The binder covered a patch of the Methylobacillus C-type lysozyme inhibitor domain-containing protein where strands present aromatic side chains among charged ones. Two loops rich in small residues bordered this surface.

Target sequence: MKHVSLMLLCCLPLGACHSGSGPQARLYQCESGGVAQVAYTQDKAVLQYQENTHTLTQAISASGARYRNDALEWWSKGDEATLFTDDHGNAGDILDRCRHVPHH

Starting minibinder, 92 residues: GPVPEEQRELIEFFLDYLIRRYGEGVTAETVARLQRAMLERAPEVVALIRRAGLTPETMMSDPAKFKEGLEEVLRNAPPWLREQIEEFLRAQ

In silico complex, binder last:
Amino acid sequence: MKHVSLMLLCCLPLGACHSGSGPQARLYQCESGGVAQVAYTQDKAVLQYQENTHTLTQAISASGARYRNDALEWWSKGDEATLFTDDHGNAGDILDRCRHVPHH
Amino acid sequence: GPVPEEQRELIEFFLDYLIRRYGEGVTAETVARLQRAMLERAPEVVALIRRAGLTPETMMSDPAKFKEGLEEVLRNAPPWLREQIEEFLRAQ
């Protein structure tokens, strides 16, 4: 009961079930306790994180894939991803560390 | 060539942090050229990174450690590496 109520207070209680109707999105479980959903297109990532949607554009990387805008960077590599603040040419702090939730 | 995965991972992590912090305006071809050059001399590059106290954990979780470590890498780097990293930094 109380655990179910706590889950219902999470940032994405209803969106996670319904946000998969468009392009295929990957679900990530984050160390903050929340979830991230990311839909990857050819050169963009649409990130849903803490009830906000961010459109991020792919940037150059040596490994994995980086997607950024003026506020955030999402860096994915394998099953892991890291969310950073992005302060215009100064890499910011780590906001969250997340891991893809595979379907089995 | 067969660069050991541990060496490749450390070099690529170092490069991604260099790009993230100092890579504004850098082209994909410039990154690929530097990456290839470092991997061709992976043992030497890894030794420089480790001597500077840089690990994936410290690079990711401590921006000040990366800056200090990069300065140490530049101080001890051979000319071919120092010149390429410094050119990278000047693109800022």
């Amino acid at each position: 009961m109380k655990h179910v109520s706590l889950m219902l207070l999470c940032c994405l209680p209803l969106g996670a079930c319904h946000s998969g109707s468009g392009p295929q999105a990957r679900l990530y479980q984050c160390e903050s306790g929340g979830v991230a959903q990311v839909a990857y297109t050819q050169d963009k990532a649409v990130l849903q994180y803490q009830e906000n949607t961010h459109t991020l554009t792919q940037a150059i990387s040596a490994s994995g894939a980086r997607y950024r805008n003026d506020a955030l960077e999402w860096w994915s590599k394998g099953d892991e991803a890291t969310l950073f603040t992005d302060d215009h040419g100064n890499a910011g702090d780590i906001l969250d560390r997340c891991r893809h939730v595979p379907h089995h | 060539g067969p660069v050991p995965e541990e060496q490749r991972e450390l070099i690529e992590f170092f490069l991604d942090y260099l790009i993230r912090r100092y890579g504004e305006g850098v082209t994909a071809e410039t990154v690929a050229r530097l990456q290839r050059a470092m991997l061709e001399r992976a043992p030497e590059v890894v030794a420089l990174i480790r001597r500077a106290g840089l690990t994936p954990e410290t690079m990711m979780s401590d921006p000040a450690k990366f800056k200090e470590g990069l300065e140490e890498v530049l101080r001890n780097a051979p000319p071919w590496l120092r010149e390429q990293i410094e050119e990278f930094l000047r693109a800022q």

All structures and binding outcomes here were computed, and none was measured.

## Round 1: E24K

The starting design was the first template, the best design so far. E24K reversed the charge of a binder loop residue that formed a salt bridge with target Arg68. Modelled in the complex, the variant seemed about as good a binder. Lys24 only grazed target His88, and binder Tyr17 gained contact with target Trp75. The bridge appeared dispensable, and the template was kept.

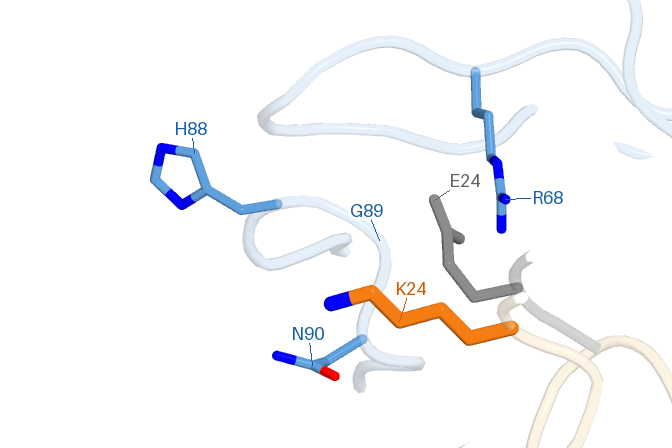
E24K near target Arg68, His88 and Asn90, with the old side chain gray, the new one orange and target residues blue. These views use one predicted model apiece and draw its polar contacts as dashes; only those that persist from model to model count as bonds in the text.

## Round 2: F13L

F13L replaced a ring in the binder's first helix that rested on target Trp75. Predicted affinity stayed about level, and the template stood. Leu13 also met Trp75, suggesting that this contact did not require an aromatic ring.

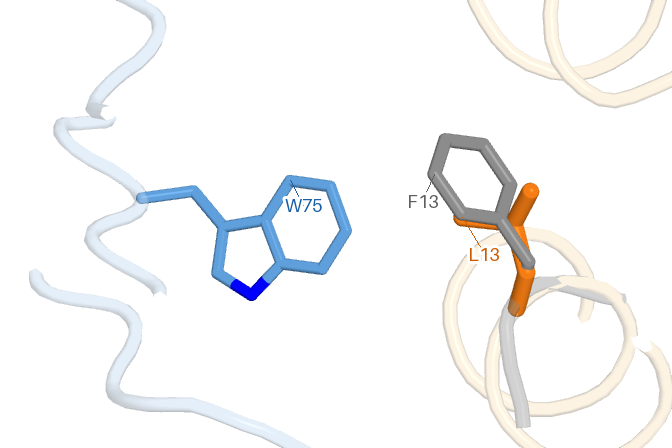
F13L beside target Trp75.

## Round 3: F13W

F13W enlarged the same ring against target Trp75. The variant was predicted to bind less favorably than the template and was dropped. Trp13 touched target Trp75 and Lys77, and perhaps crowded a space that accommodated phenylalanine or leucine.

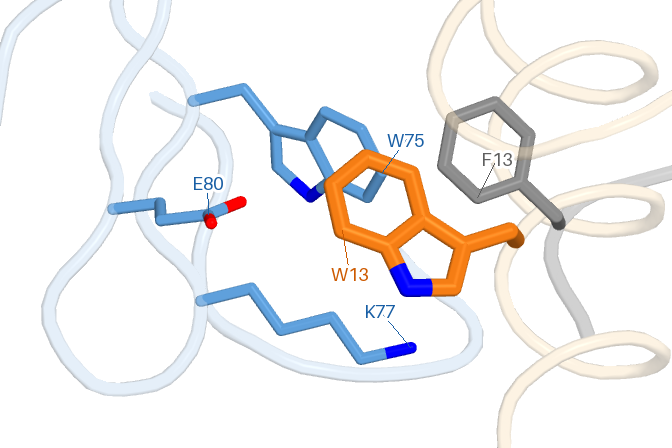
F13W with target Trp75, Lys77 and Glu80.

## Round 4: L15W+R20I+Q35W

Binder Leu15, in the first helix, and Gln35, in the second, both touched target Ala62, with Gln35 hydrogen-bonding to its backbone. Binder Arg20 lay on target Phe84 and paired with Glu73, but sat near the like charge of Arg66. Together, L15W+R20I+Q35W were predicted to make the binder stick far more tightly, and the variant became the template.

Both tryptophans met target Ala62, and Trp35 also reached Ser63. Ile20 nestled against target Arg66, Trp75, Phe84 and Ala91, with a hydrogen bond between its backbone and Ala91's. Binder Asp16 gained a salt bridge to target Lys77. Covering the aromatic patch while removing charge repulsion plausibly helped, although the three substitutions could not be credited separately.

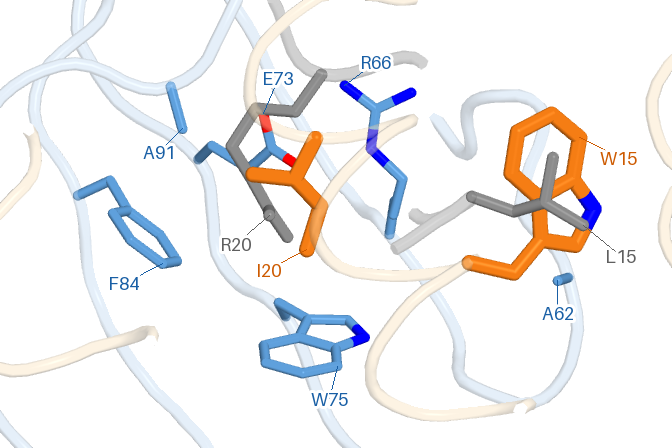
R20I and L15W with target Ala62, Arg66, Glu73, Trp75 and Phe84.

## Round 5: D16F

D16F removed a first-helix carboxylate that lay against target Trp75, paired with Lys77 and hydrogen-bonded to the loop backbone from Ala62 to Gly64 and to the Ser63 side chain. Relative to the template, the computed binder was far poorer and was discarded. No reliable complex emerged, probably because a bulky nonpolar ring could replace none of those polar bonds.

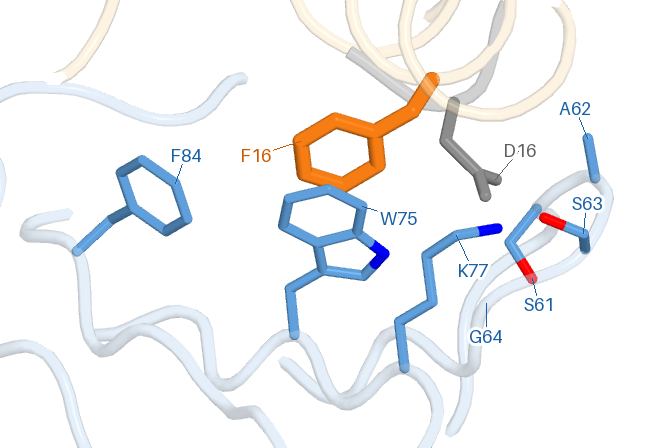
D16F laid onto the template's pose, near target Ala62, Ser63, Gly64 and Lys77.

## Round 6: I20R

I20R restored arginine where binder Ile20 touched target Arg66, Trp75, Phe84 and Ala91. The modelled variant seemed a much weaker binder and was set aside. It could not be placed with confidence. Isoleucine evidently mattered in this template, perhaps because it covered the rings without bringing positive charge near Arg66.

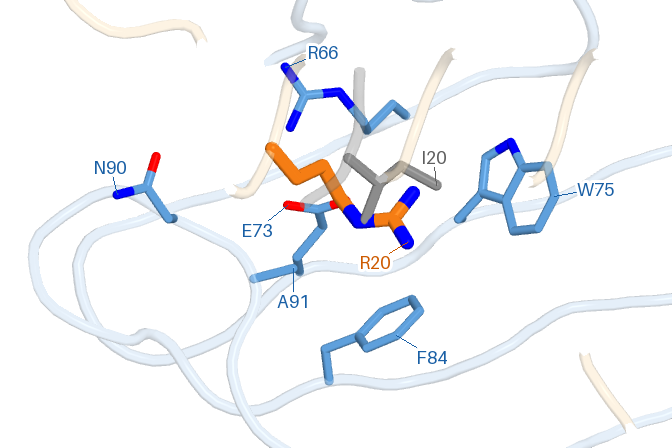
I20R among target Arg66, Glu73, Trp75 and Phe84.

## Round 7: E12L+R21G+V31E

Binder Glu12 touched target Ser63, Arg21 hydrogen-bonded to target Asn90, Ala91 and Gly92, and Val31 in the second helix leaned on target Ile60 and Ala62. With E12L+R21G+V31E, expected affinity fell sharply, so the template stayed. The binding geometry was uncertain. Glycine may have loosened the first helix, or glutamate may have suited its nonpolar neighbours poorly.

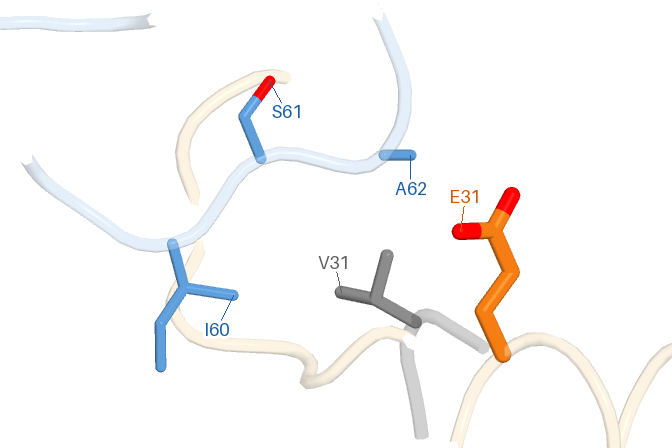
V31E beside target Ile60, Ser61 and Ala62.

## Round 8: I19V

I19V trimmed a carbon from a first-helix residue touching target Ala62 and Arg66. The variant was computed to bind more favorably and became the template. Val19 settled against target Ser61 and Ala62. Binder Glu12 traded its contact with target Ser63 for a salt bridge to Lys77, while binder Phe13 left target Trp75 and Lys77. The smaller side chain may have let the helix seat better against the loop.

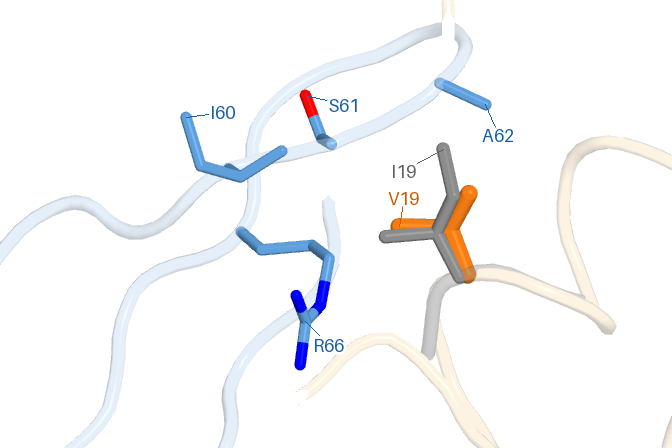
I19V with target Ser61, Ala62 and Arg66.

## Round 9: V19L

V19L lengthened the binder side chain facing target Ser61 and Ala62. Put simply, the predicted grip was much looser, and valine was retained. Leu19 kept both partners, but binder Glu12 lost its bridge to target Lys77, and binder Phe13 returned to target Trp75 and Lys77. Leucine branches farther from the backbone than valine or isoleucine, a shape that may have fitted poorly here.

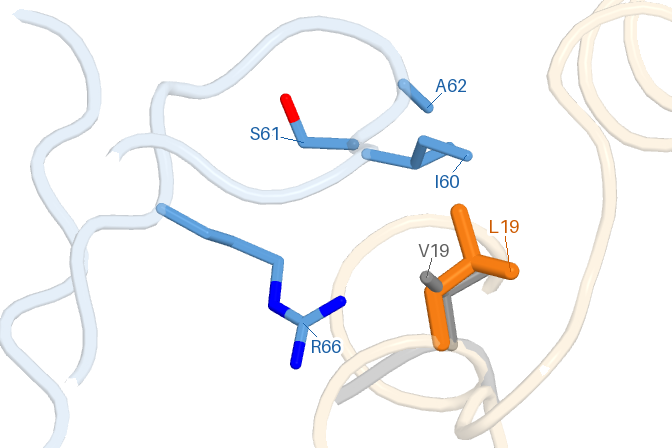
V19L with target Ile60, Ser61 and Ala62.

## Round 10: W15G+D16S+Y22L

Binder Trp15 rested on target Ala62, Asp16 engaged target Ser63, Trp75 and Lys77, and Tyr22 brushed target Asn90. W15G+D16S+Y22L gave a far poorer predicted binder than the template and was not kept. No dependable arrangement was found. Loss of the carboxylate was a plausible cause, as with D16F, though glycine could also have destabilized the helix.

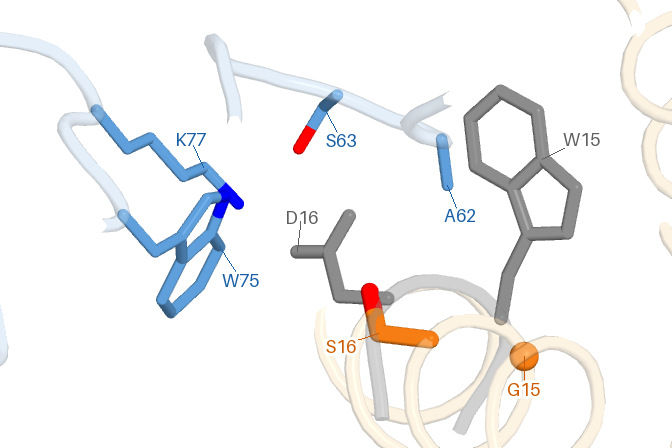
D16S and W15G laid onto the template's pose, near target Ala62, Ser63, Trp75 and Lys77.

## Round 11: W15L+V19I+R21F

Binder Trp15 and Val19 shared target Ala62, with Val19 also on Ser61, while binder Arg21 hydrogen-bonded to target Asn90 and Gly92. In the model, W15L+V19I+R21F seemed little different as a binder, leaving the template unchanged. Leu15 and Ile19 kept those loop contacts, and Ile19 added target Arg66. Phe21 retained the backbone hydrogen bond to target Asn90 and lay against Phe84 and Ala91, which may have offset the return to isoleucine.

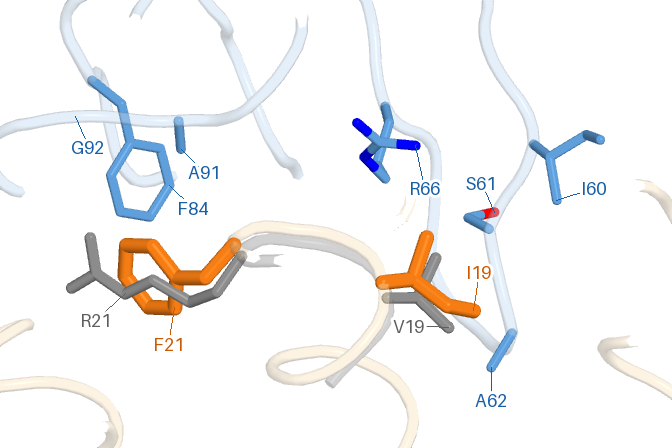
V19I and R21F with target Ala62, Arg66, Phe84 and Ala91.

## Round 12: R21L

R21L alone replaced the first-helix arginine bonded to target Asn90 and the Gly92 backbone. Predicted affinity dropped steeply, and arginine stayed. The variant had no trustworthy placement. Leucine perhaps offered neither arginine's side-chain hydrogen bonding nor phenylalanine's flat packing surface.

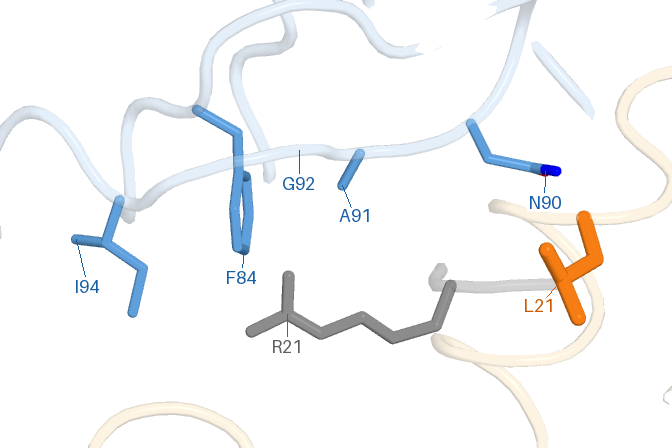
R21L laid onto the template's pose, near target Phe84, Asn90 and Gly92.

## Round 13: Y17N+V19A+Y22F

Binder Tyr17 covered target Trp75 and Phe84, Val19 met target Ser61 and Ala62, and Tyr22 skimmed target Asn90. The Y17N+V19A+Y22F variant was predicted to bind far less favorably than the template and was dropped. Asn17 held no stable contact, whereas Ala19 and Phe22 kept their predecessors' partners. Lost aromatic packing was a likely contributor, although it was not tested alone.

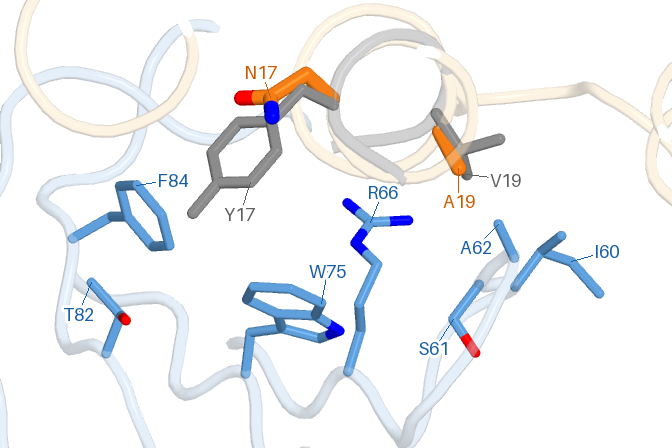
V19A and Y17N with target Ser61, Ala62, Trp75 and Phe84.

## Round 14: Y22F+A28V+M60V

These substitutions altered glancing contacts: binder Tyr22 with target Asn90, second-helix Ala28 with target Ile60, and fourth-helix Met60 with target Phe84, Ile94 and Arg97. The binder was predicted to hold on far less tightly, so the template remained. No convincing complex was obtained, and the faint original contacts did not explain so large a loss.

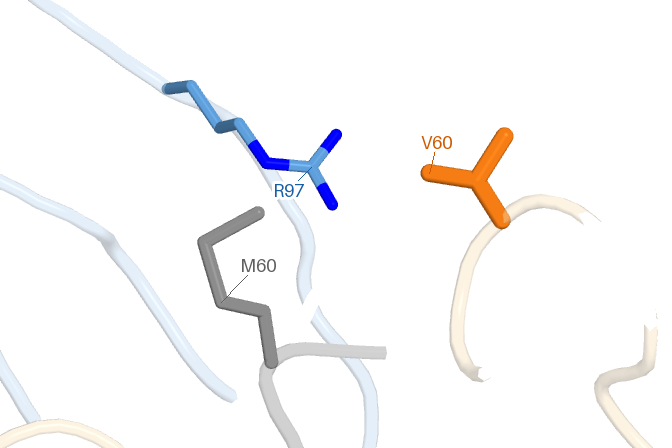
M60V laid onto the template's pose, beside target Arg97.

## Round 15: R21V

R21V put a short, branched side chain where binder Arg21 bonded to target Asn90 and Gly92. Against the template, it made a much poorer computed binder and was rejected. Its position on the target was unresolved. Like leucine, valine probably lacked the reach and flat surface of arginine or phenylalanine.

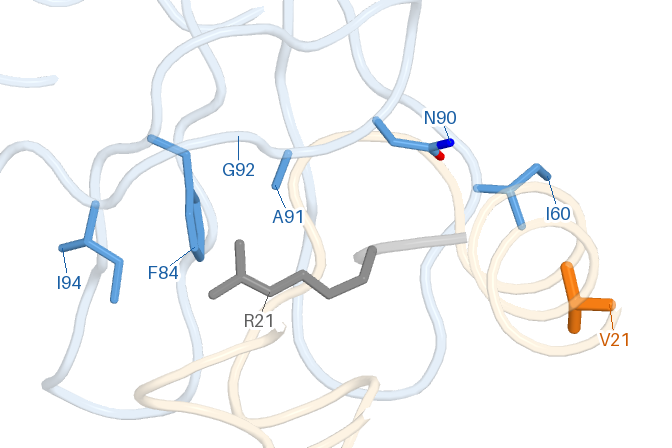
R21V laid onto the template's pose, near target Phe84, Asn90, Ala91 and Gly92.

## Round 16: I20R

I20R was repeated, now alongside Val19, replacing the binder isoleucine on target Arg66, Trp75 and Phe84. The modelled variant appeared far weaker and was not adopted. It again lacked a credible binding geometry, consistent with lost nonpolar packing and repulsion from target Arg66.

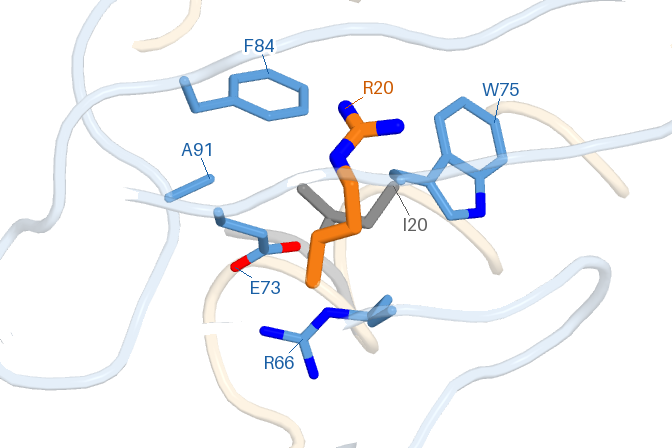
I20R laid onto the template's pose, among target Arg66, Glu73, Trp75 and Phe84.

## The final design and the target's preferences

The best design came from round 8 and carried L15W+I19V+R20I+Q35W. It was predicted to bind far better than the start, with a confidently modelled interface.

Final sequence: GPVPEEQRELIEFFWDYLVIRYGEGVTAETVARLWRAMLERAPEVVALIRRAGLTPETMMSDPAKFKEGLEEVLRNAPPWLREQIEEFLRAQ

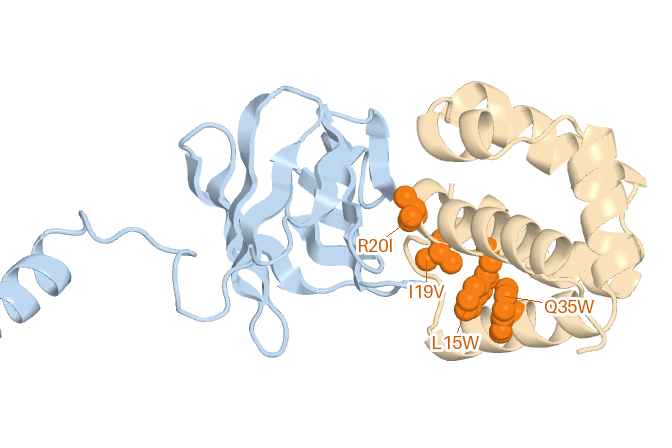
The final complex, with the target pale blue, the binder pale orange and side chains that differ from the start as orange spheres.

The predictions favored an interface carried mainly by the binder's first helix. Binder Asp16 supplied a short carboxylate for target Ser63 and Lys77, with Glu12 also pairing with that lysine. Aromatic Tyr17 and nonpolar Ile20 covered target Trp75 and Phe84, and compact Val19 fitted target Ser61 and Ala62. Binder Arg21 bonded to target Gly92 and, with Gly23 and Glu24, made backbone hydrogen bonds to target Asn90. Binder Trp15 and Val31 added nonpolar cover for target Ala62. Leucine at binder position 15 and phenylalanine at 21 were tolerated in one combination.

On the binder, the predictions argued against tryptophan at 13, loss of the carboxylate at 16, leucine at 19, arginine at 20, and leucine or valine at 21. They also cautioned against removing the ring at 17, although that evidence came only from combined substitutions.